# Reshaping a minibinder for a DUF6922 protein

An arginine stood at one edge of this site, its positive charge beside a stretch of aromatic and leucine side chains. It belonged to our target, a DUF6922 domain-containing protein from Chloroflexota, and facing it was a helical minibinder of 94 residues. No experiments stand behind what follows: structures and outcomes alike were computed.

The target: MNDENRLPKSAYRYFWEIDPAQLDVSAHPRYVIERLLEYGDFPELRWLFRRFPREQIVDTLKRSRQLSRRRAAFWALYFDVPSHSVRCLQKPFHQQRDAIWPY

The starting binder: MKLSEESKEEIFNLVMEALKAIKKGEPVPEAMKKVIKVVRKAFPEDEAILAFSSIFQFDLLKDFEKGKISLEEAEKKLDEIDKEVEEIAKELSQ

Here is the predicted structure of the unmutated complex.
Amino acid sequence: MNDENRLPKSAYRYFWEIDPAQLDVSAHPRYVIERLLEYGDFPELRWLFRRFPREQIVDTLKRSRQLSRRRAAFWALYFDVPSHSVRCLQKPFHQQRDAIWPY
Amino acid sequence: MKLSEESKEEIFNLVMEALKAIKKGEPVPEAMKKVIKVVRKAFPEDEAILAFSSIFQFDLLKDFEKGKISLEEAEKKLDEIDKEVEEIAKELSQ
């Protein structure tokens, strides 16, 4: 009998803020999806796609503020989602004025 | 899941073509769209192996674009990615 509300043990290393063995996945789906989109290897990605409907994963991608730009860019390409609809890919106001504030 | 020798060669050559296009100035997203279409045809039954393979290929293209690796290093890393993906595909078919 699989426990869908628990992370696979291979994923524990990606959840450093809490005790991953005690995490209730159904209570914190965005946290789980975000972390595995950023850090998951093949076993965690396979579990992720089996555990959550595609629409929920895509909604999390769009709304997340926690993904790196590189991972957000990849997943936007993968799911065929416009980059302007992905919060992590939206340009900050400062970058539109690069000529004024060079870094 | 079994990946034919023809599909492996097609994917390898397409990624090598993408690396050369990026050297000439093609943006990584445009080059990667072409790669994903072919990889998706190779793995129609398993979204996870498609995504996993594509992540490594995307990272490879980005590292090359930024000058972190040479074309020779990229080709070597592509060989390693293809071998790892093939091993995963064999395990799934067992």

That arginine was the target's R70. The binder laid its third helix across the site, from the target's F42 and R46, past F49, Y78, W75 and F74, to R70. Its second helix touched the target's L77, and its fourth reached F42. Every substitution was made in the binder, and each variant was built on the running best and compared with it.

## F52→Y and K66→E

We began with F52, which lay against the target's D41, F42 and L45, and K66, which only grazed its R70. With F52→Y and K66→E applied, predicted binding was enhanced, and this became the running best. Y52 left L45 but hydrogen-bonded to D41, while E66 formed a salt bridge with R70. Both plausibly complemented a target charge, though their shares could not be separated.

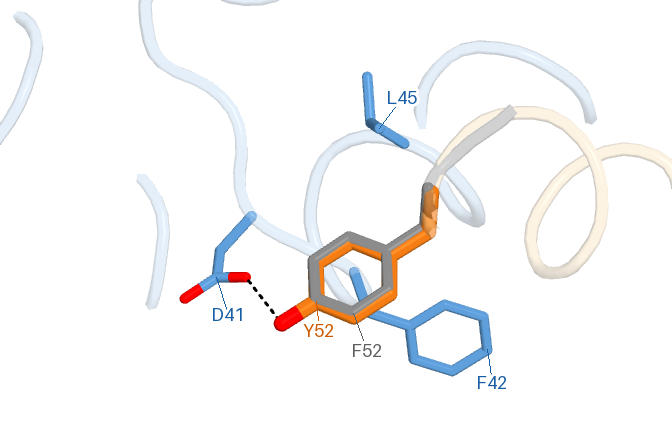
F52→Y beside the target's D41, F42 and L45, with the old side chain gray, the new one orange and target residues blue. Throughout, dashed lines are the polar contacts of just the one model drawn; the text goes by what most predictions agree on, which may be fewer bonds.

## A48→I and A51→V

A48 touched the target's F42 and R46, and A51 nestled among its F49, W75 and Y78. Note that A48→I with A51→V was expected to weaken the complex. I48 additionally reached the target's L45 and F49, and V51 kept the same neighbours, but the binder's E47 lost its F49 contact and backbone hydrogen bond to Y78. The branched side chains probably propped the helix away.

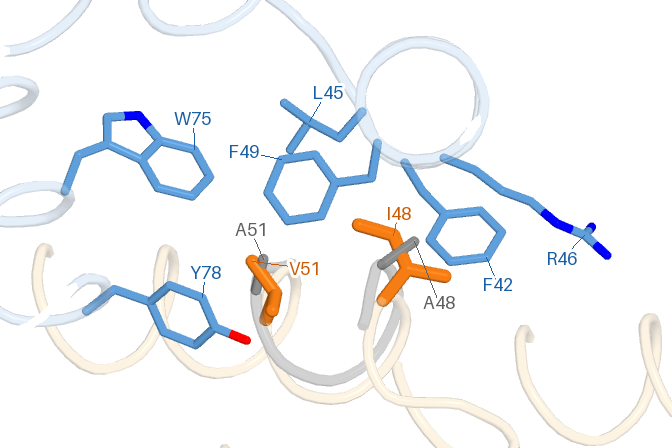
A48→I and A51→V among the target's F42, L45, R46, F49, W75 and Y78.

## L50→V, D59→N, K62→M and I88→V

L50 rested on the target's Y78 and I88 on its F42, while D59 paired with its R70 and R71, and K62 lay along R70. What these substitutions did, basically, was boost predicted binding, so all four were carried forward. The valines kept the old contacts, N59 gave up the salt bridges, and M62 touched both R70 and the target's W101. Elsewhere, the binder's D46 paired with the target's R46, and its I55 reached R71. Removing a positive charge beside R70 may have helped, but no substitution was isolated.

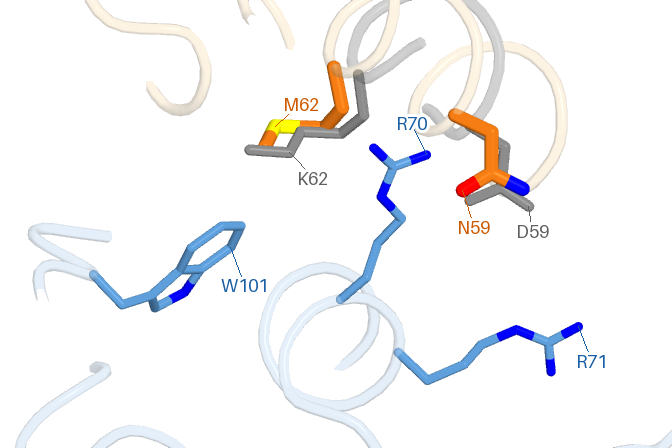
K62→M and D59→N near the target's R70, R71 and W101.

## I22→V and E47→D

I22 had no steady contact with the target. E47 touched the target's F49 and hydrogen-bonded to its Y78 through both backbone and side chain. With I22→V and E47→D in place, modelled binding was reduced. V22 also stayed clear, and D47 kept everything except the side-chain hydrogen bond. Aspartate had the same charge but apparently too little reach.

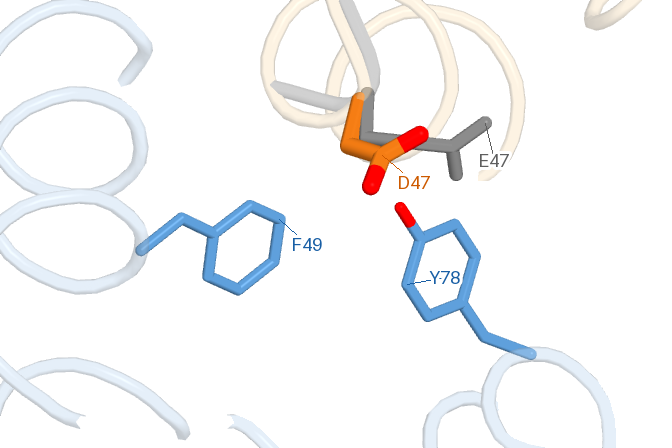
E47→D beside the target's F49 and Y78.

## I36→L and I55→V

I36 leaned on the target's L77, and I55 on its R71, F74 and W75. This pair was expected to weaken the complex. L36 added the target's Y78, but V55, a carbon shorter than isoleucine, no longer reached W75. A gap beside that ring was a likely cost.

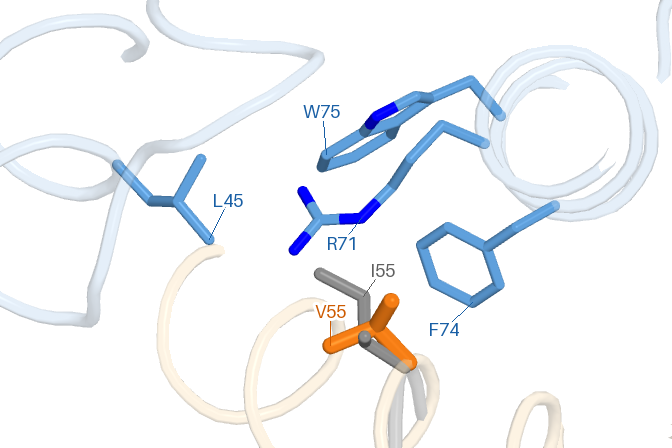
I55→V among the target's L45, R71, F74 and W75.

## I36→V, D46→E, E47→D and E66→W

Here I36 met the target's L77, E47 its F49 and Y78, and D46 and E66 formed salt bridges with its R46 and R70, respectively. What the set did was reduce predicted binding. V36 held L77, and E46 even added a bridge to the target's R50. However, D47 again lacked the side-chain bond to Y78, and W66 only brushed R70. Those polar losses seemed to outweigh the gain.

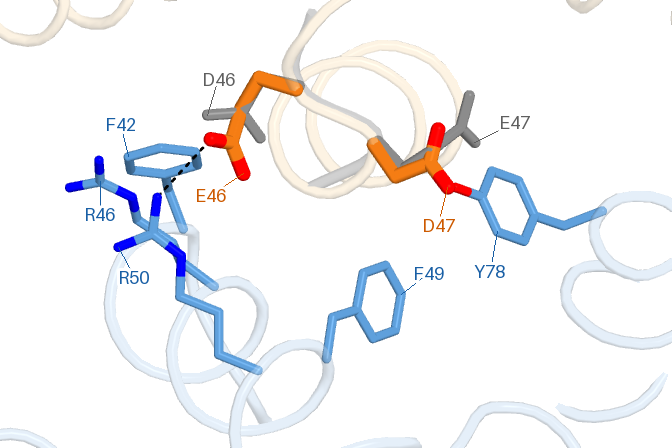
E47→D and D46→E near the target's F42, R46, F49, R50 and Y78.

## R40→M, A51→F, Y52→F and D63→E

R40 by now only skimmed the target's Y78. A51 sat among the target's F49, W75 and Y78, Y52 lay on its D41 and F42, and D63 paired with its R70. With these substitutions applied, predicted binding fell sharply. The binder could not be placed reliably, leaving no contacts to read. A phenyl ring crowded into alanine's space was my main suspect, though only one of several.

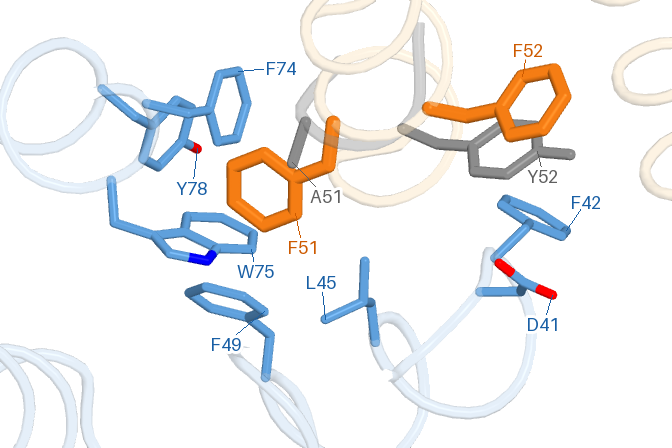
A51→F and Y52→F with the target's D41, F42, L45, F49, F74, W75 and Y78.

## P29→V, E47→F, I55→L and D63→W

P29 touched the target's L77, E47 its F49 and Y78, and I55 its R71, F74 and W75, while D63 bridged to R70. This combination was expected to weaken the complex greatly. V29 kept L77, but F47 lost the side-chain hydrogen bond, L55 missed W75, and W63 scarcely met R70. The binder's D46 also parted from the target's R46. The losses probably added up, and leucine's miss suggested that shape mattered at position 55 as well as size.

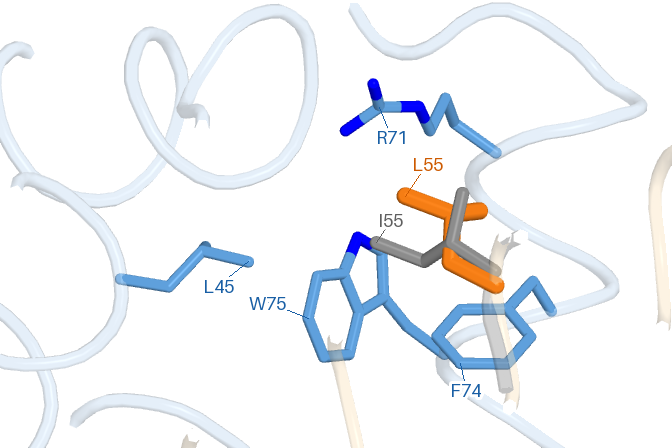
I55→L among the target's L45, R71, F74 and W75.

## A48→T and I55→V

In the running best, A48 touched the target's R46, and I55 its R71, F74 and W75. The effect of A48→T with I55→V was, basically, to reduce computed binding. T48 added the target's F42 and L45, yet the binder's E47 slipped off F49, and V55 again fell short of W75. Either crowding at 48 or a gap at 55 could have been responsible.

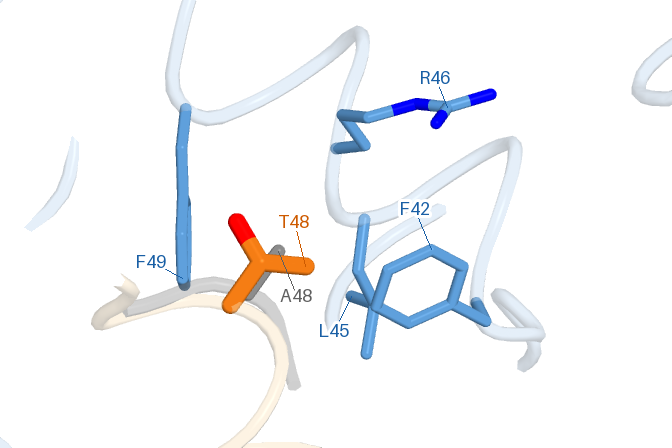
A48→T near the target's F42, L45, R46 and F49.

## D63→Y and E66→I

D63 and E66 both formed salt bridges with the target's R70. With D63→Y and E66→I applied, predicted binding was greatly reduced, and no trustworthy arrangement of the complex emerged. Neither replacement carried a charge, so the arginine had presumably lost the partners that held this end of the helix.

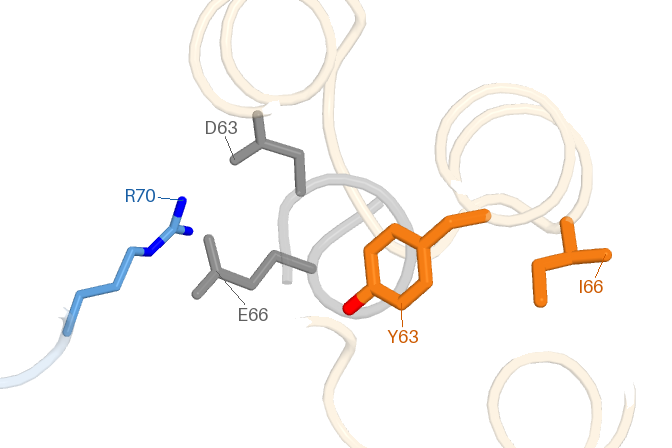
D63→Y and E66→I beside the target's R70, with the variant laid onto the earlier design's pose.

## P27→S, S54→G, F58→Y and N59→D

P27 had no lasting target contact, S54 touched the target's F74, and N59 grazed its R70. F58 spread over the target's R70, A73, F74, L77 and W101. These substitutions were expected to leave the complex about as stable, and the running best stayed. S27 remained clear, G54 hardly met F74, and Y58 lost W101, while D59 restored salt bridges to R70 and R71. Better charge pairing may have offset poorer packing.

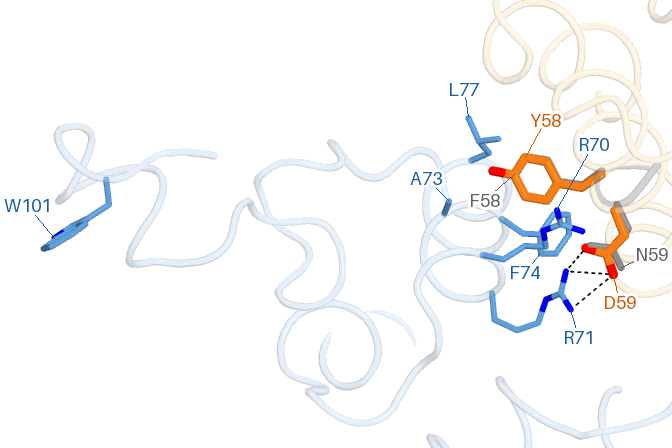
F58→Y and N59→D with the target's R70, R71, A73, F74, L77 and W101.

## A51→K and N59→E

A51 occupied the space between the target's F49, W75 and Y78, and N59 was in faint contact with its R70. What this pair did was cut predicted binding severely. E59 bridged to the target's R71, but K51 lay among the rings with its charge near the target's R54. The binder's E47 also lost F49 and its backbone bond to Y78. Bulk and repulsion at 51 were the likely causes.

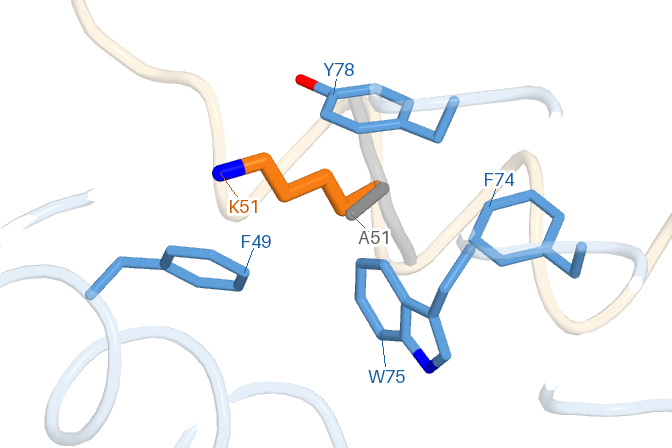
A51→K among the target's F49, F74, W75 and Y78.

## R40→M and Y52→L

R40 lightly touched the target's Y78, and Y52 covered its D41 and F42. With R40→M and Y52→L in place, modelled binding dropped steeply. M40 was just as marginal, and L52 kept only F42. Losing the ring beside D41 was the visible explanation, though R40→M had also appeared in an earlier steep drop and could not be cleared.

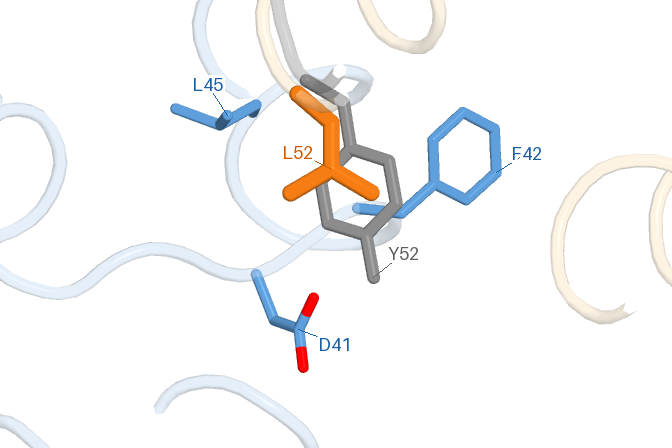
Y52→L beside the target's D41, F42 and L45.

## F58→M and E66→D

F58 contacted the target's R70, A73, F74, L77 and W101, and E66 paired with R70. This variant was expected to form a weaker complex. D66 preserved the salt bridge, whereas M58 lost R70 and W101. A slim, flexible chain probably covered this broad patch less well than a ring.

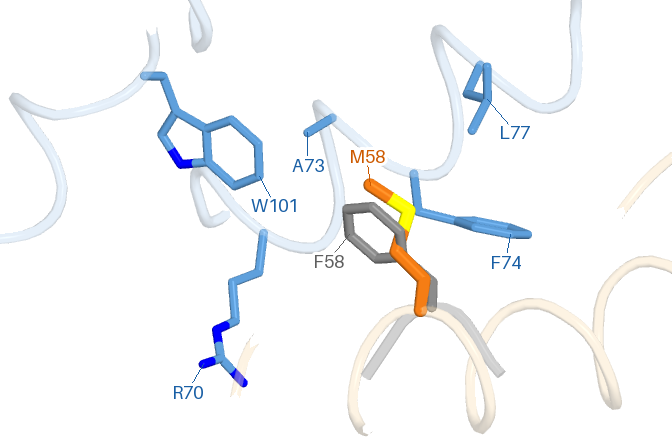
F58→M with the target's R70, A73, F74, L77 and W101.

## V28→A and A48→R

V28 made no regular contact with the target, and A48 sat against the target's R46. What V28→A and A48→R did, basically, was reduce predicted binding by a large margin. A28 stayed clear, but R48 brought positive charge close to the target's R46 and R50. The binder's D46 lost its salt bridge, and its E47 lost F49 and the side-chain bond to Y78. Repulsion and crowding probably unsettled the whole corner.

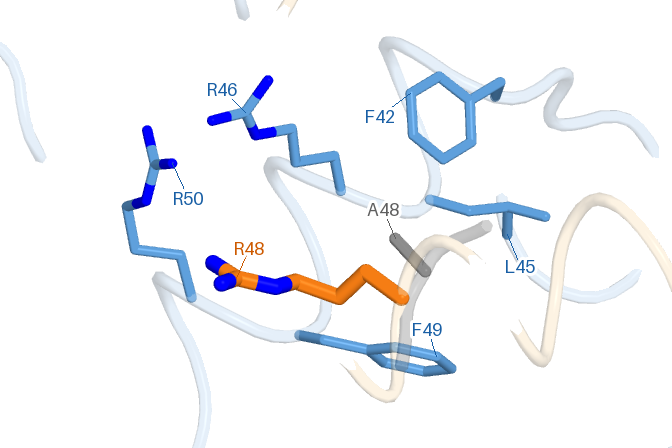
A48→R near the target's F42, L45, R46, F49 and R50.

## N59→D and M62→K

N59 just brushed the target's R70, and M62 lay on its R70 and W101. With both returned to their starting identities, predicted binding was roughly maintained, and the running best was kept. D59 regained salt bridges to R70 and the target's R71, while K62 lost W101. The two pairings seemed interchangeable, hinting that the earlier gain owed something to the valines at 50 and 88.

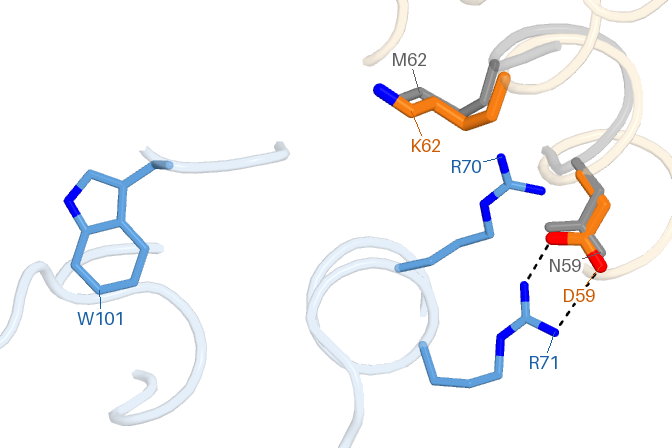
M62→K and N59→D near the target's R70, R71 and W101.

## E47→M and I49→F

E47 held the target's F49 and Y78, and the binder's I49 rested on the target's F42. Note that these substitutions were expected to weaken the complex. The new phenylalanine still met F42, but M47 lacked the side-chain bond to Y78, and the binder's Y52 came off the target's D41. Methionine offered length without the carboxylate, which apparently was not enough.

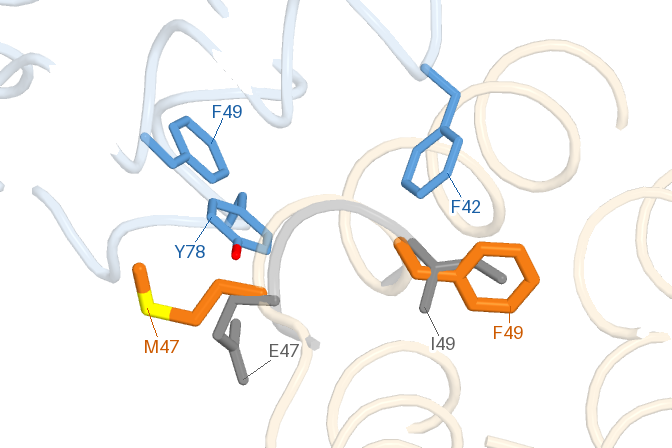
E47→M and I49→F with the target's F42, F49 and Y78.

## V28→W and E47→I

V28 stood clear of the target, while E47 touched the target's F49 and hydrogen-bonded to its Y78. The effect of this pair was to lower computed binding drastically. W28 reached the target's W101, but I47 lost the side-chain bond to Y78, and the binder's I55 left R71. The missing bond fitted the other substitutions at 47, though the contacts did not explain so large a drop.

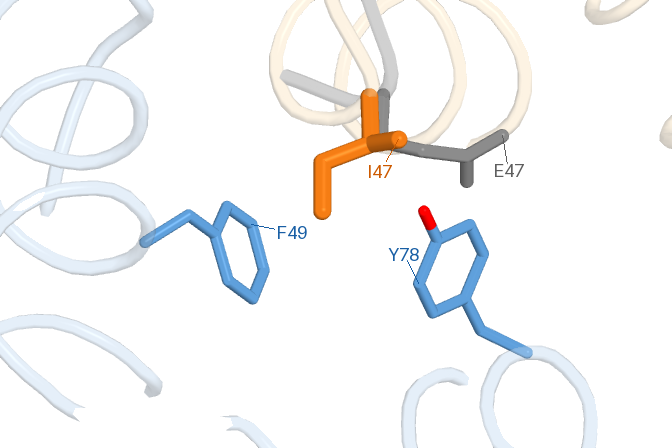
E47→I beside the target's F49 and Y78.

## The overall best design

The third variant finished best, carrying L50→V, F52→Y, D59→N, K62→M, K66→E and I88→V. It was predicted to bind better than the start, with a confidently modelled interface, although Y52 there showed only packing, without its earlier hydrogen bond to the target's D41.

Its sequence: MKLSEESKEEIFNLVMEALKAIKKGEPVPEAMKKVIKVVRKAFPEDEAIVAYSSIFQFNLLMDFEEGKISLEEAEKKLDEIDKEVEEVAKELSQ

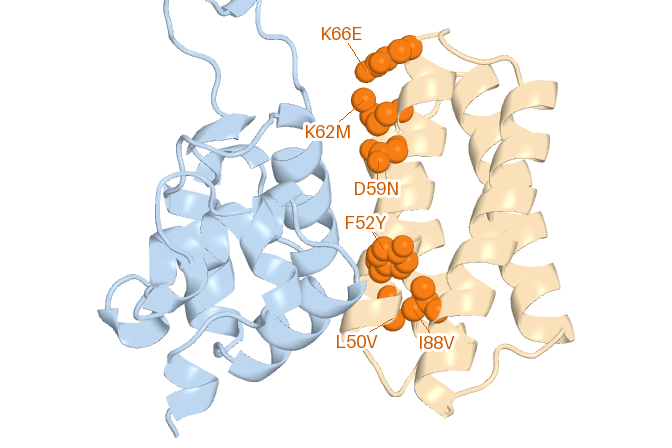
The final complex, with the target pale blue, the binder pale orange and side chains that differ from the start as orange spheres.

## What this target wanted

Because substitutions always came in groups, these preferences were inferences. The predictions favored a third helix that sat close to the target, with alanine at binder positions 48 and 51. Isoleucine at 55 reached the target's W75, and rings at 52 and 58 covered its F42 and F74 regions, with tyrosine and phenylalanine, respectively, in the best design.

Around that core, the predictions favored acids: glutamate at binder position 47 for the target's Y78, an acid at 46 for its R46, and acids at 63 and 66 for its R70. Binder positions 59 and 62 allowed more choice.

The things to avoid were bulk or positive charge at 48 and 51, a shorter or differently branched chain at 55, losing the rings at 52 and 58, and trading away the glutamate at 47 or the acids facing R70. Extra contacts made at the expense of these features did not improve predicted binding.